Client: This is the target, a YlbF family regulator: MSVYDTATKLASEIRSSKEYKDFVNNMKEIKSDENNEYLLREYKKTGYNLQYATMNNKKMDKKSIKKMEEIQNKIRHNEKIYNYLLAEEKFNIMMDSINKIIAQAIKEDYK

And this is the starting nanobody: EVQLVESGGGVVQPGGSLRLSCAASGFSFDLNYMSWVRQAPGKGPEWVSSIILSSFGTLYADSVKGRFTISRDNSKNTLYLQMNSLRPEDTALYYCARDFFGGDSIYSDVSSQGTLVTVSS

The two are predicted to dock like this:
């Protein structure tokens, strides 16, 4: 069995996981409503811009904070967007754990 | 107005426990990552712990991992830090911070007074 065959099996196990299935199901819920899809996209874009500005200036940018608060108010109490964000975070945590296992196995030989 | 109000600090012996609370108002608490930061006398701020939208995503500084537990109750707009097995080096002013994207950042856009934790025999 090649390393590539093993990677294919891992990908299959990821797709079968609860974390992946919940993420995909919530994504389908978002995509079924153009308004929710737009709001989520704007939320993600605003967040990226705030993070980028904060890292470059080493302090939080007031304009970017205001933009983030504005979009947060628009999606406030939107259960579909909140559930998507939660499902995405759980999936990302699982993927980070997998990546750490791979990275740790490789890192042992560089000591 | 965005406000963060910490409580639960005090004086405790080494090995003891304390539970800190941070009451939040004026923003969408449930959409923000939250962090605890501490500042020991005469030292700079030190990141302690962060929590994402739910209690499933928690991060800890190596110095507190296994002893401290961060949590949140979105229905009460409240952040918590359970501190167990306290050591003298945990003595500091503890404050919470709003974090828009999570991580081990000490950057905060909200001023707060914090709550003092003193660990001494």

How does it sit?

Consultant: Every structure and binding effect I describe is a computational prediction, not a measurement. The nanobody lies against a mostly helical surface. Its F100 and F101 gather around target L50, with F100 also reaching target M60, I65 and M68. Binder L31 rests on target Q72 and I75, and binder L53 on target Y82 and L85. Binder N32 and Y33 hydrogen-bond to target Q72 and E89 respectively, while binder R98 forms a salt bridge with target E69. From here on, residues are the binder's unless I call them the target's.

Client: For the first trial, could you estimate whether L31T+L53F strengthens, weakens or preserves binding?

Consultant: Weakens it greatly, by this estimate. Both leucines originally pack against the target, with backbone hydrogen bonds to target Y43 and Y82. The variant has no reliable pose, so I can only infer that a small polar threonine, a bulky phenylalanine or both fit poorly.

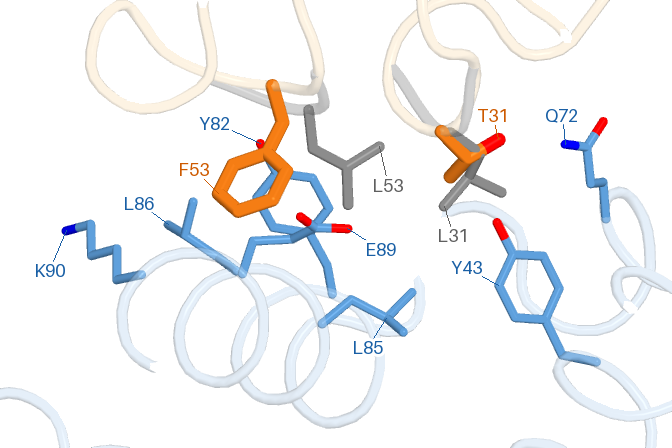
L31T+L53F is laid onto the earlier pose, with old side chains gray, new ones orange and target residues, including Y43, Q72 and Y82, blue. Only one of the repeated predictions is pictured each time, with dashes for its possible hydrogen bonds; the text goes by what most predictions agree on, which may be fewer bonds.

Client: After F101M+D109N, does the binder attach better?

Consultant: No, it is predicted to attach far less well. The mutations remove the ring lying on target L50 and Q51 and a negative charge near target E69. Easing that repulsion sounds useful, but the variant cannot be placed confidently, and the two effects are inseparable.

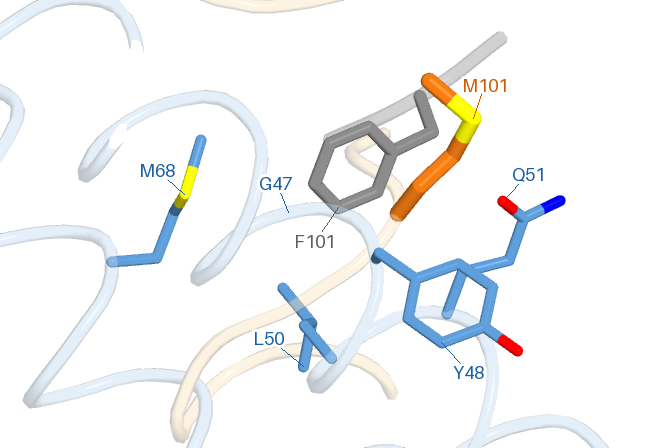
F101M is laid onto the earlier pose beside target L50, Q51 and M68.

Client: Would L31V+G57W help or hurt the interaction?

Consultant: Hurt badly, as modelled. Valine shortens the side chain that meets target Q72 and I75, while tryptophan adds bulk where glycine only grazes target I93. With the new pose uncertain, either could be responsible.

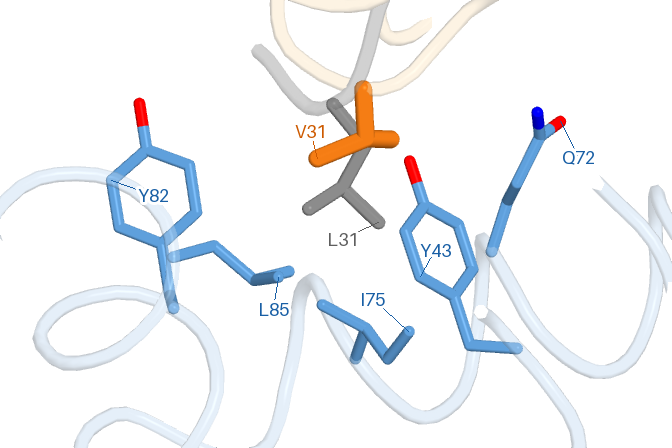
L31V is shown with target Y43, Q72 and I75.

Client: Is N32Y+L53I worth pursuing for binding?

Consultant: No, it is expected to bind worse. N32's hydrogen bond to target Q72 may need a compact side chain, and isoleucine branches differently from the leucine on target Y82 and L85. No dependable pose confirms either idea.

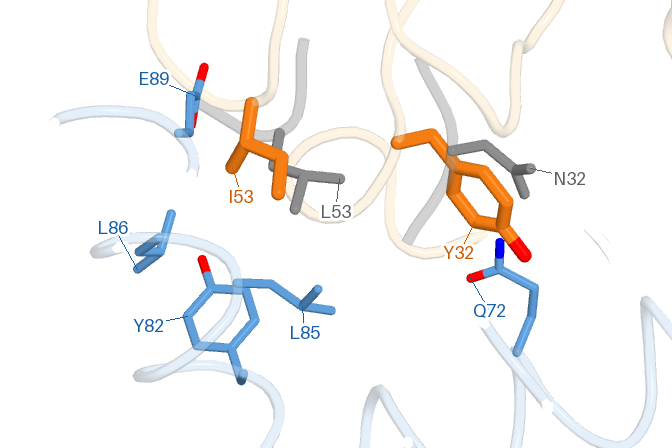
N32Y+L53I is shown with target Q72, Y82 and L85.

Client: What is your best estimate of how I52S affects binding?

Consultant: It strengthens it, by this estimate, and becomes the working design. Isoleucine only presses against target E89, whereas serine also hydrogen-bonds to it, as the backbones of L53 and S54 now do. L31 gains target Y82 but loses its bond to target Y43, and L53 leaves target L85. A small hydroxyl probably lets the loop close around the carboxylate.

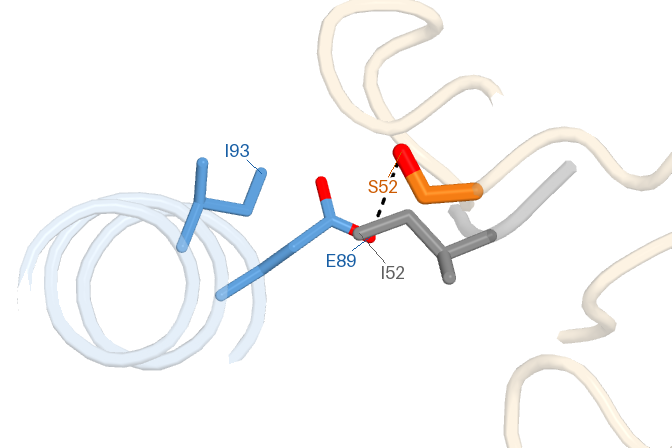
I52S is shown with target E89 and I93.

Client: Does the binder attach better after S28P+F56A?

Consultant: Yes, the prediction improves, and both mutations carry forward. Proline packs against target Q72 and R76, which serine hardly reaches, and may stiffen the loop. Alanine gives up the ring's contact with target K90, and Y33 loses its bond to target E89. Neither mutation can be credited alone.

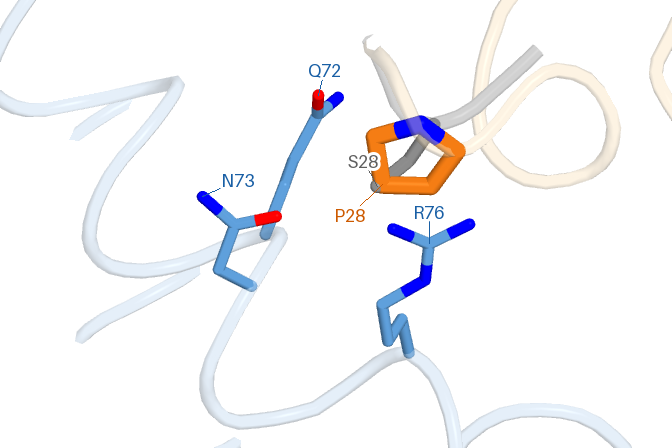
S28P is shown with target Q72, N73 and R76.

Client: Would R98Y+D109Y help or hurt?

Consultant: Hurt greatly, by prediction. R98's salt bridge to target E69 becomes a tyrosine hydrogen bond. Position 109 shifts from target I65 to M60, while F100 trades target M60 for Q72. Losing the charge pair and disturbing F100 may outweigh any relief from removing D109's charge.

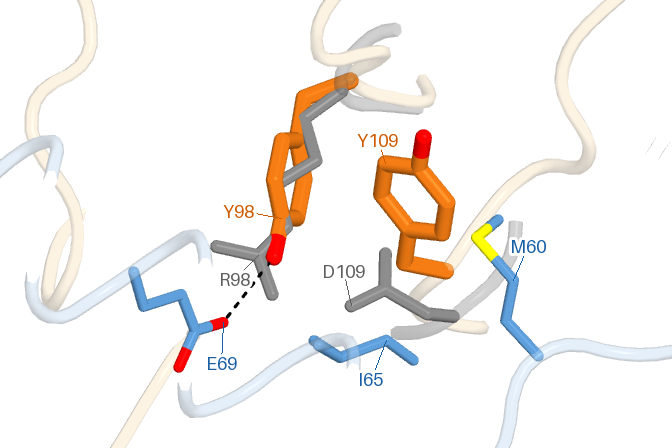
R98Y+D109Y is shown with target M60, I65 and E69.

Client: Is F27I worth pursuing?

Consultant: No, its computed binding is worse. Either residue only brushes target R76, and Y33 even regains its bond to target E89, so the contacts do not explain this.

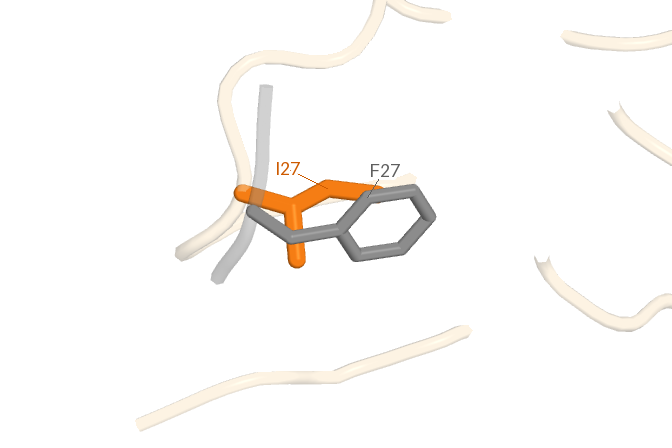
F27I is shown with no target residue close enough to draw.

Client: Would you expect S105T+Y107D to strengthen, weaken or preserve binding?

Consultant: Preserve it, by this estimate, so the working design stays. Position 105 has no lasting target contact either way, and aspartate at 107 touches target M60 as tyrosine does.

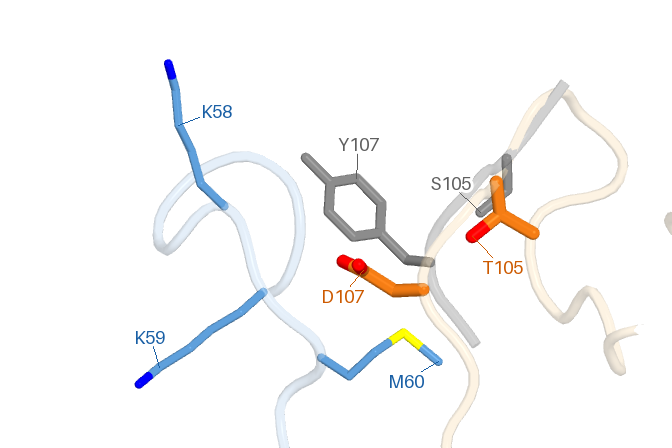
S105T+Y107D is shown with target K58, K59 and M60.

Client: Does it attach better with Y107L?

Consultant: No, about as before in the prediction. Leucine also keeps the contact with target M60, suggesting that the aromatic ring is dispensable.

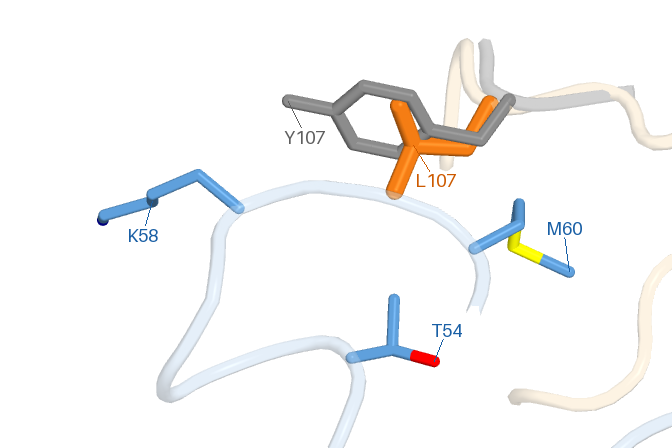
Y107L is shown with target T54, K58 and M60.

Client: Would Y107R help or hurt?

Consultant: Neither, really, as modelled, so tyrosine stays. Arginine lies along target K58 and M60 and hydrogen-bonds to the backbone of target T54 and N57. Y33 regains target E89, while F101 loses target T54. The added bonds may merely replace bonds to water.

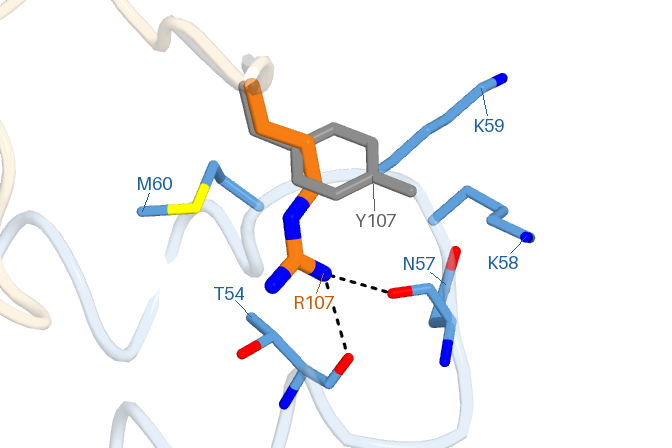
Y107R is shown with target T54, N57, K58 and M60.

Client: Is S54N+G57W worth pursuing for binding?

Consultant: No, it is predicted to bind worse. S54 holds target E89 through both backbone and side chain, whereas asparagine rests on target L86 instead, and S52 stops packing against target E89. Tryptophan's contact with target I93 and Y33's restored bond apparently fail to compensate.

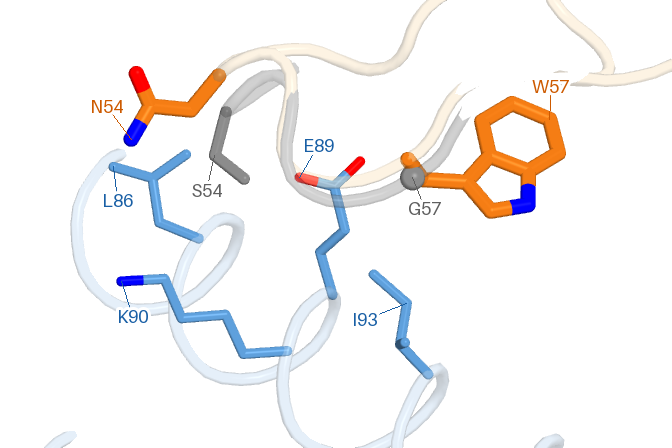
S54N+G57W is shown with target L86, E89 and I93.

Client: Does S55G+D104R strengthen, weaken or preserve binding?

Consultant: Strengthens it, by this estimate, and both join the working design. Position 55 still only skims target E89, and 104 has no stable contact before or after. Elsewhere, F100 gains a backbone hydrogen bond to target Q51, and F101 moves from target L50 and M60 to M55. The benefit may be indirect, through loop shape or overall charge.

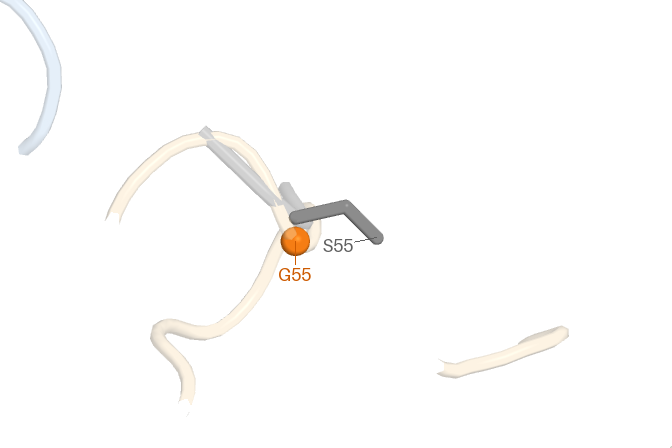
S55G is shown with no target residue near enough to draw.

Client: After D30E, does it attach better?

Consultant: No, predicted binding is about as before, so D30 stays. Both acids lean on target Y82, and the extra length seems to add nothing.

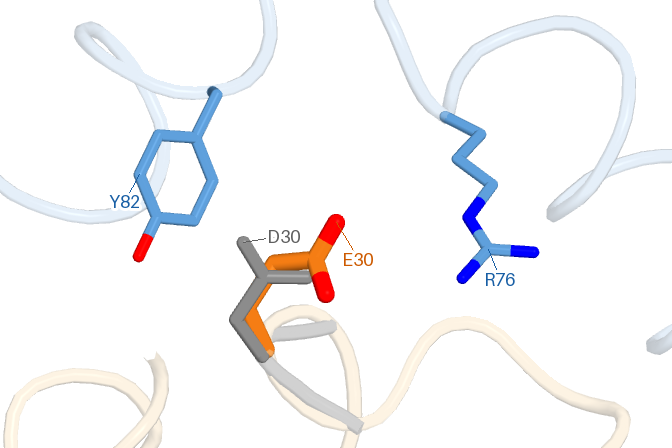
D30E is shown with target R76 and Y82.

Client: Would D30G+S54M help or hurt?

Consultant: Hurt severely, by prediction. Glycine swaps packing against target Y82 for a backbone bond to it. Methionine reaches target Y82 and L86 but forfeits both of serine's bonds to target E89. That loss echoes the S54N trial, although neither isolates position 54.

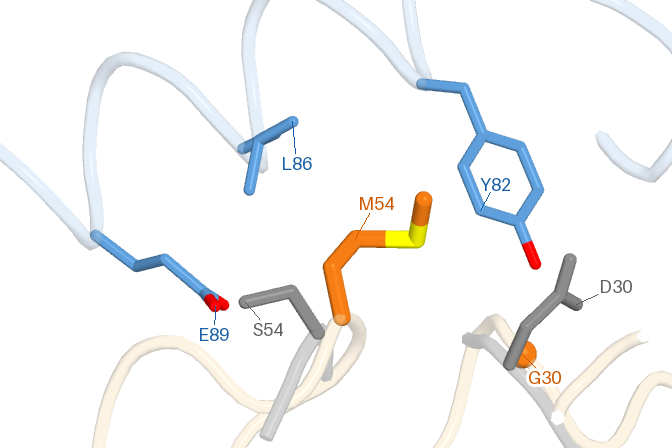
D30G+S54M is shown with target Y82, L86 and E89.

Client: Is G57E+F100Y worth pursuing?

Consultant: No, modelled binding is far worse. Glutamate meets target I93 more fully than glycine but brings a negative charge near target D96. Tyrosine keeps F100's contacts with target L50, M60 and M68 but loses the backbone bond to target Q51, and F101 slips back from target M55 to L50 and M60. Repulsion or a hydroxyl in greasy surroundings could each be costly.

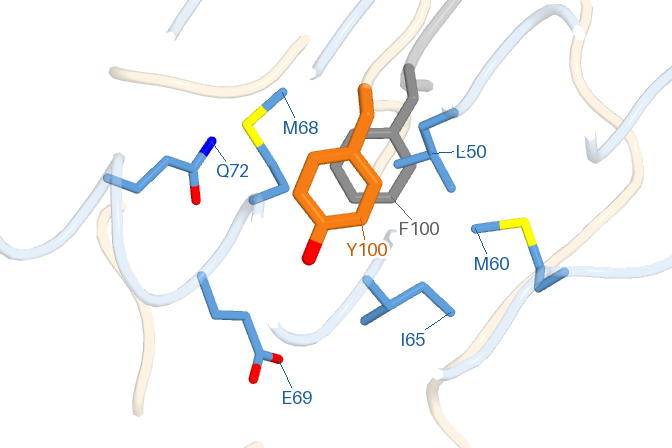
F100Y is shown with target L50, M60 and M68.

Client: What is your estimate for F100I alone?

Consultant: It weakens predicted binding greatly. Isoleucine keeps target L50 and M68 but loses target M60 and the bond to target Q51, while Y107 leaves target K59. Being hydrophobic seems insufficient, and this patch probably needs phenylalanine's broad, flat ring.

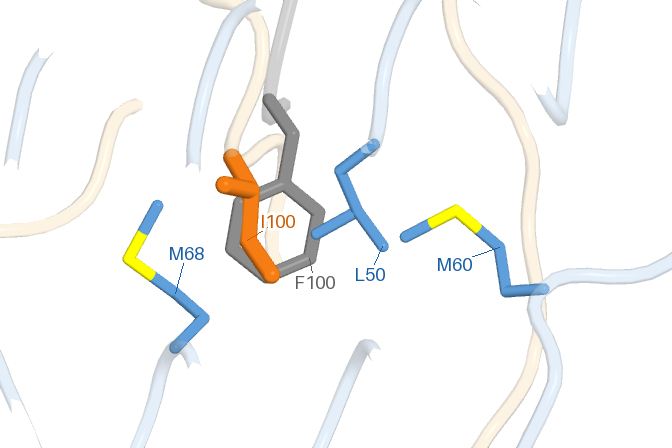
F100I is shown with target L50, M60 and M68.

Client: Does the binder attach better after N32A+A56H?

Consultant: No, far less well, as computed. Alanine cannot make N32's hydrogen bond to target Q72, and histidine at 56 remains marginal to the interface. L31 and F100 pick up new contacts with target Q72, but L31 loses target Y82, F100 its bond to target Q51, and F101 target M55. I suspect N32A, though the trial does not isolate it.

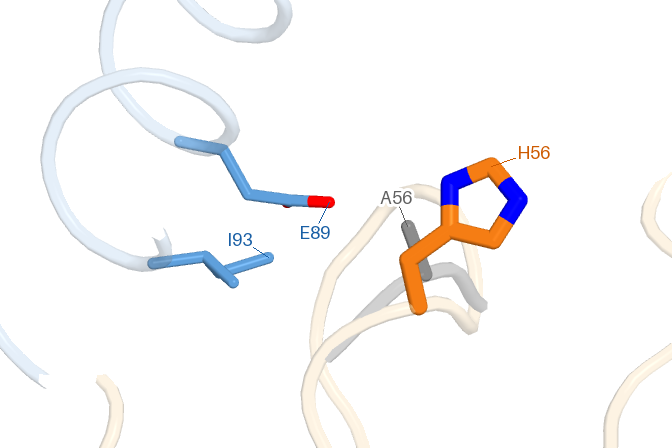
A56H is shown with target E89 and I93.

Client: Which design comes out best overall?

Consultant: The one carrying S28P+I52S+S55G+F56A+D104R. It is predicted to bind far better than the start, with a confidently modelled interface: EVQLVESGGGVVQPGGSLRLSCAASGFPFDLNYMSWVRQAPGKGPEWVSSISLSGAGTLYADSVKGRFTISRDNSKNTLYLQMNSLRPEDTALYYCARDFFGGRSIYSDVSSQGTLVTVSS

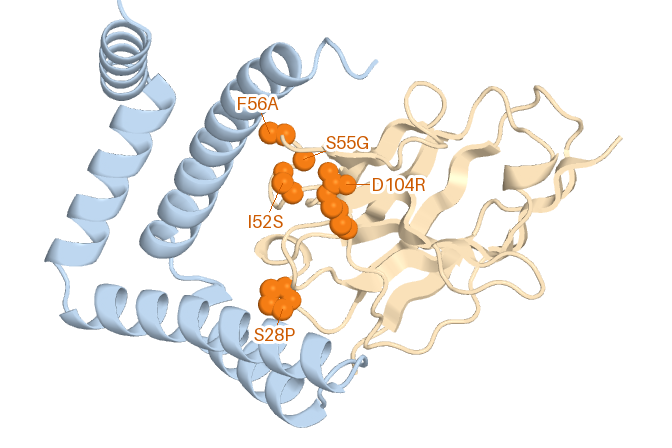
The final complex shows the target in pale blue, the binder in pale orange and side chains that differ from the start as orange spheres.

Client: What does this target want from a binder?

Consultant: The predictions favor a hydrophobic anchor supported by well-placed polar groups. That means phenylalanine at 100 against target L50, M60 and M68, and small serines at 52 and 54 bonding to target E89. Paired mutations suggest, less firmly, keeping N32's amide for target Q72, R98's positive charge for target E69, leucines at 31 and 53, the ring at 101, and proline at 28 against target Q72 and R76.

Position 107 tolerates varied side chains, and 30 accepts either acid. The predictions argue against replacing F100 or swapping F27 for isoleucine and, more tentatively, against enlarging S54 or putting bulk or negative charge at 57.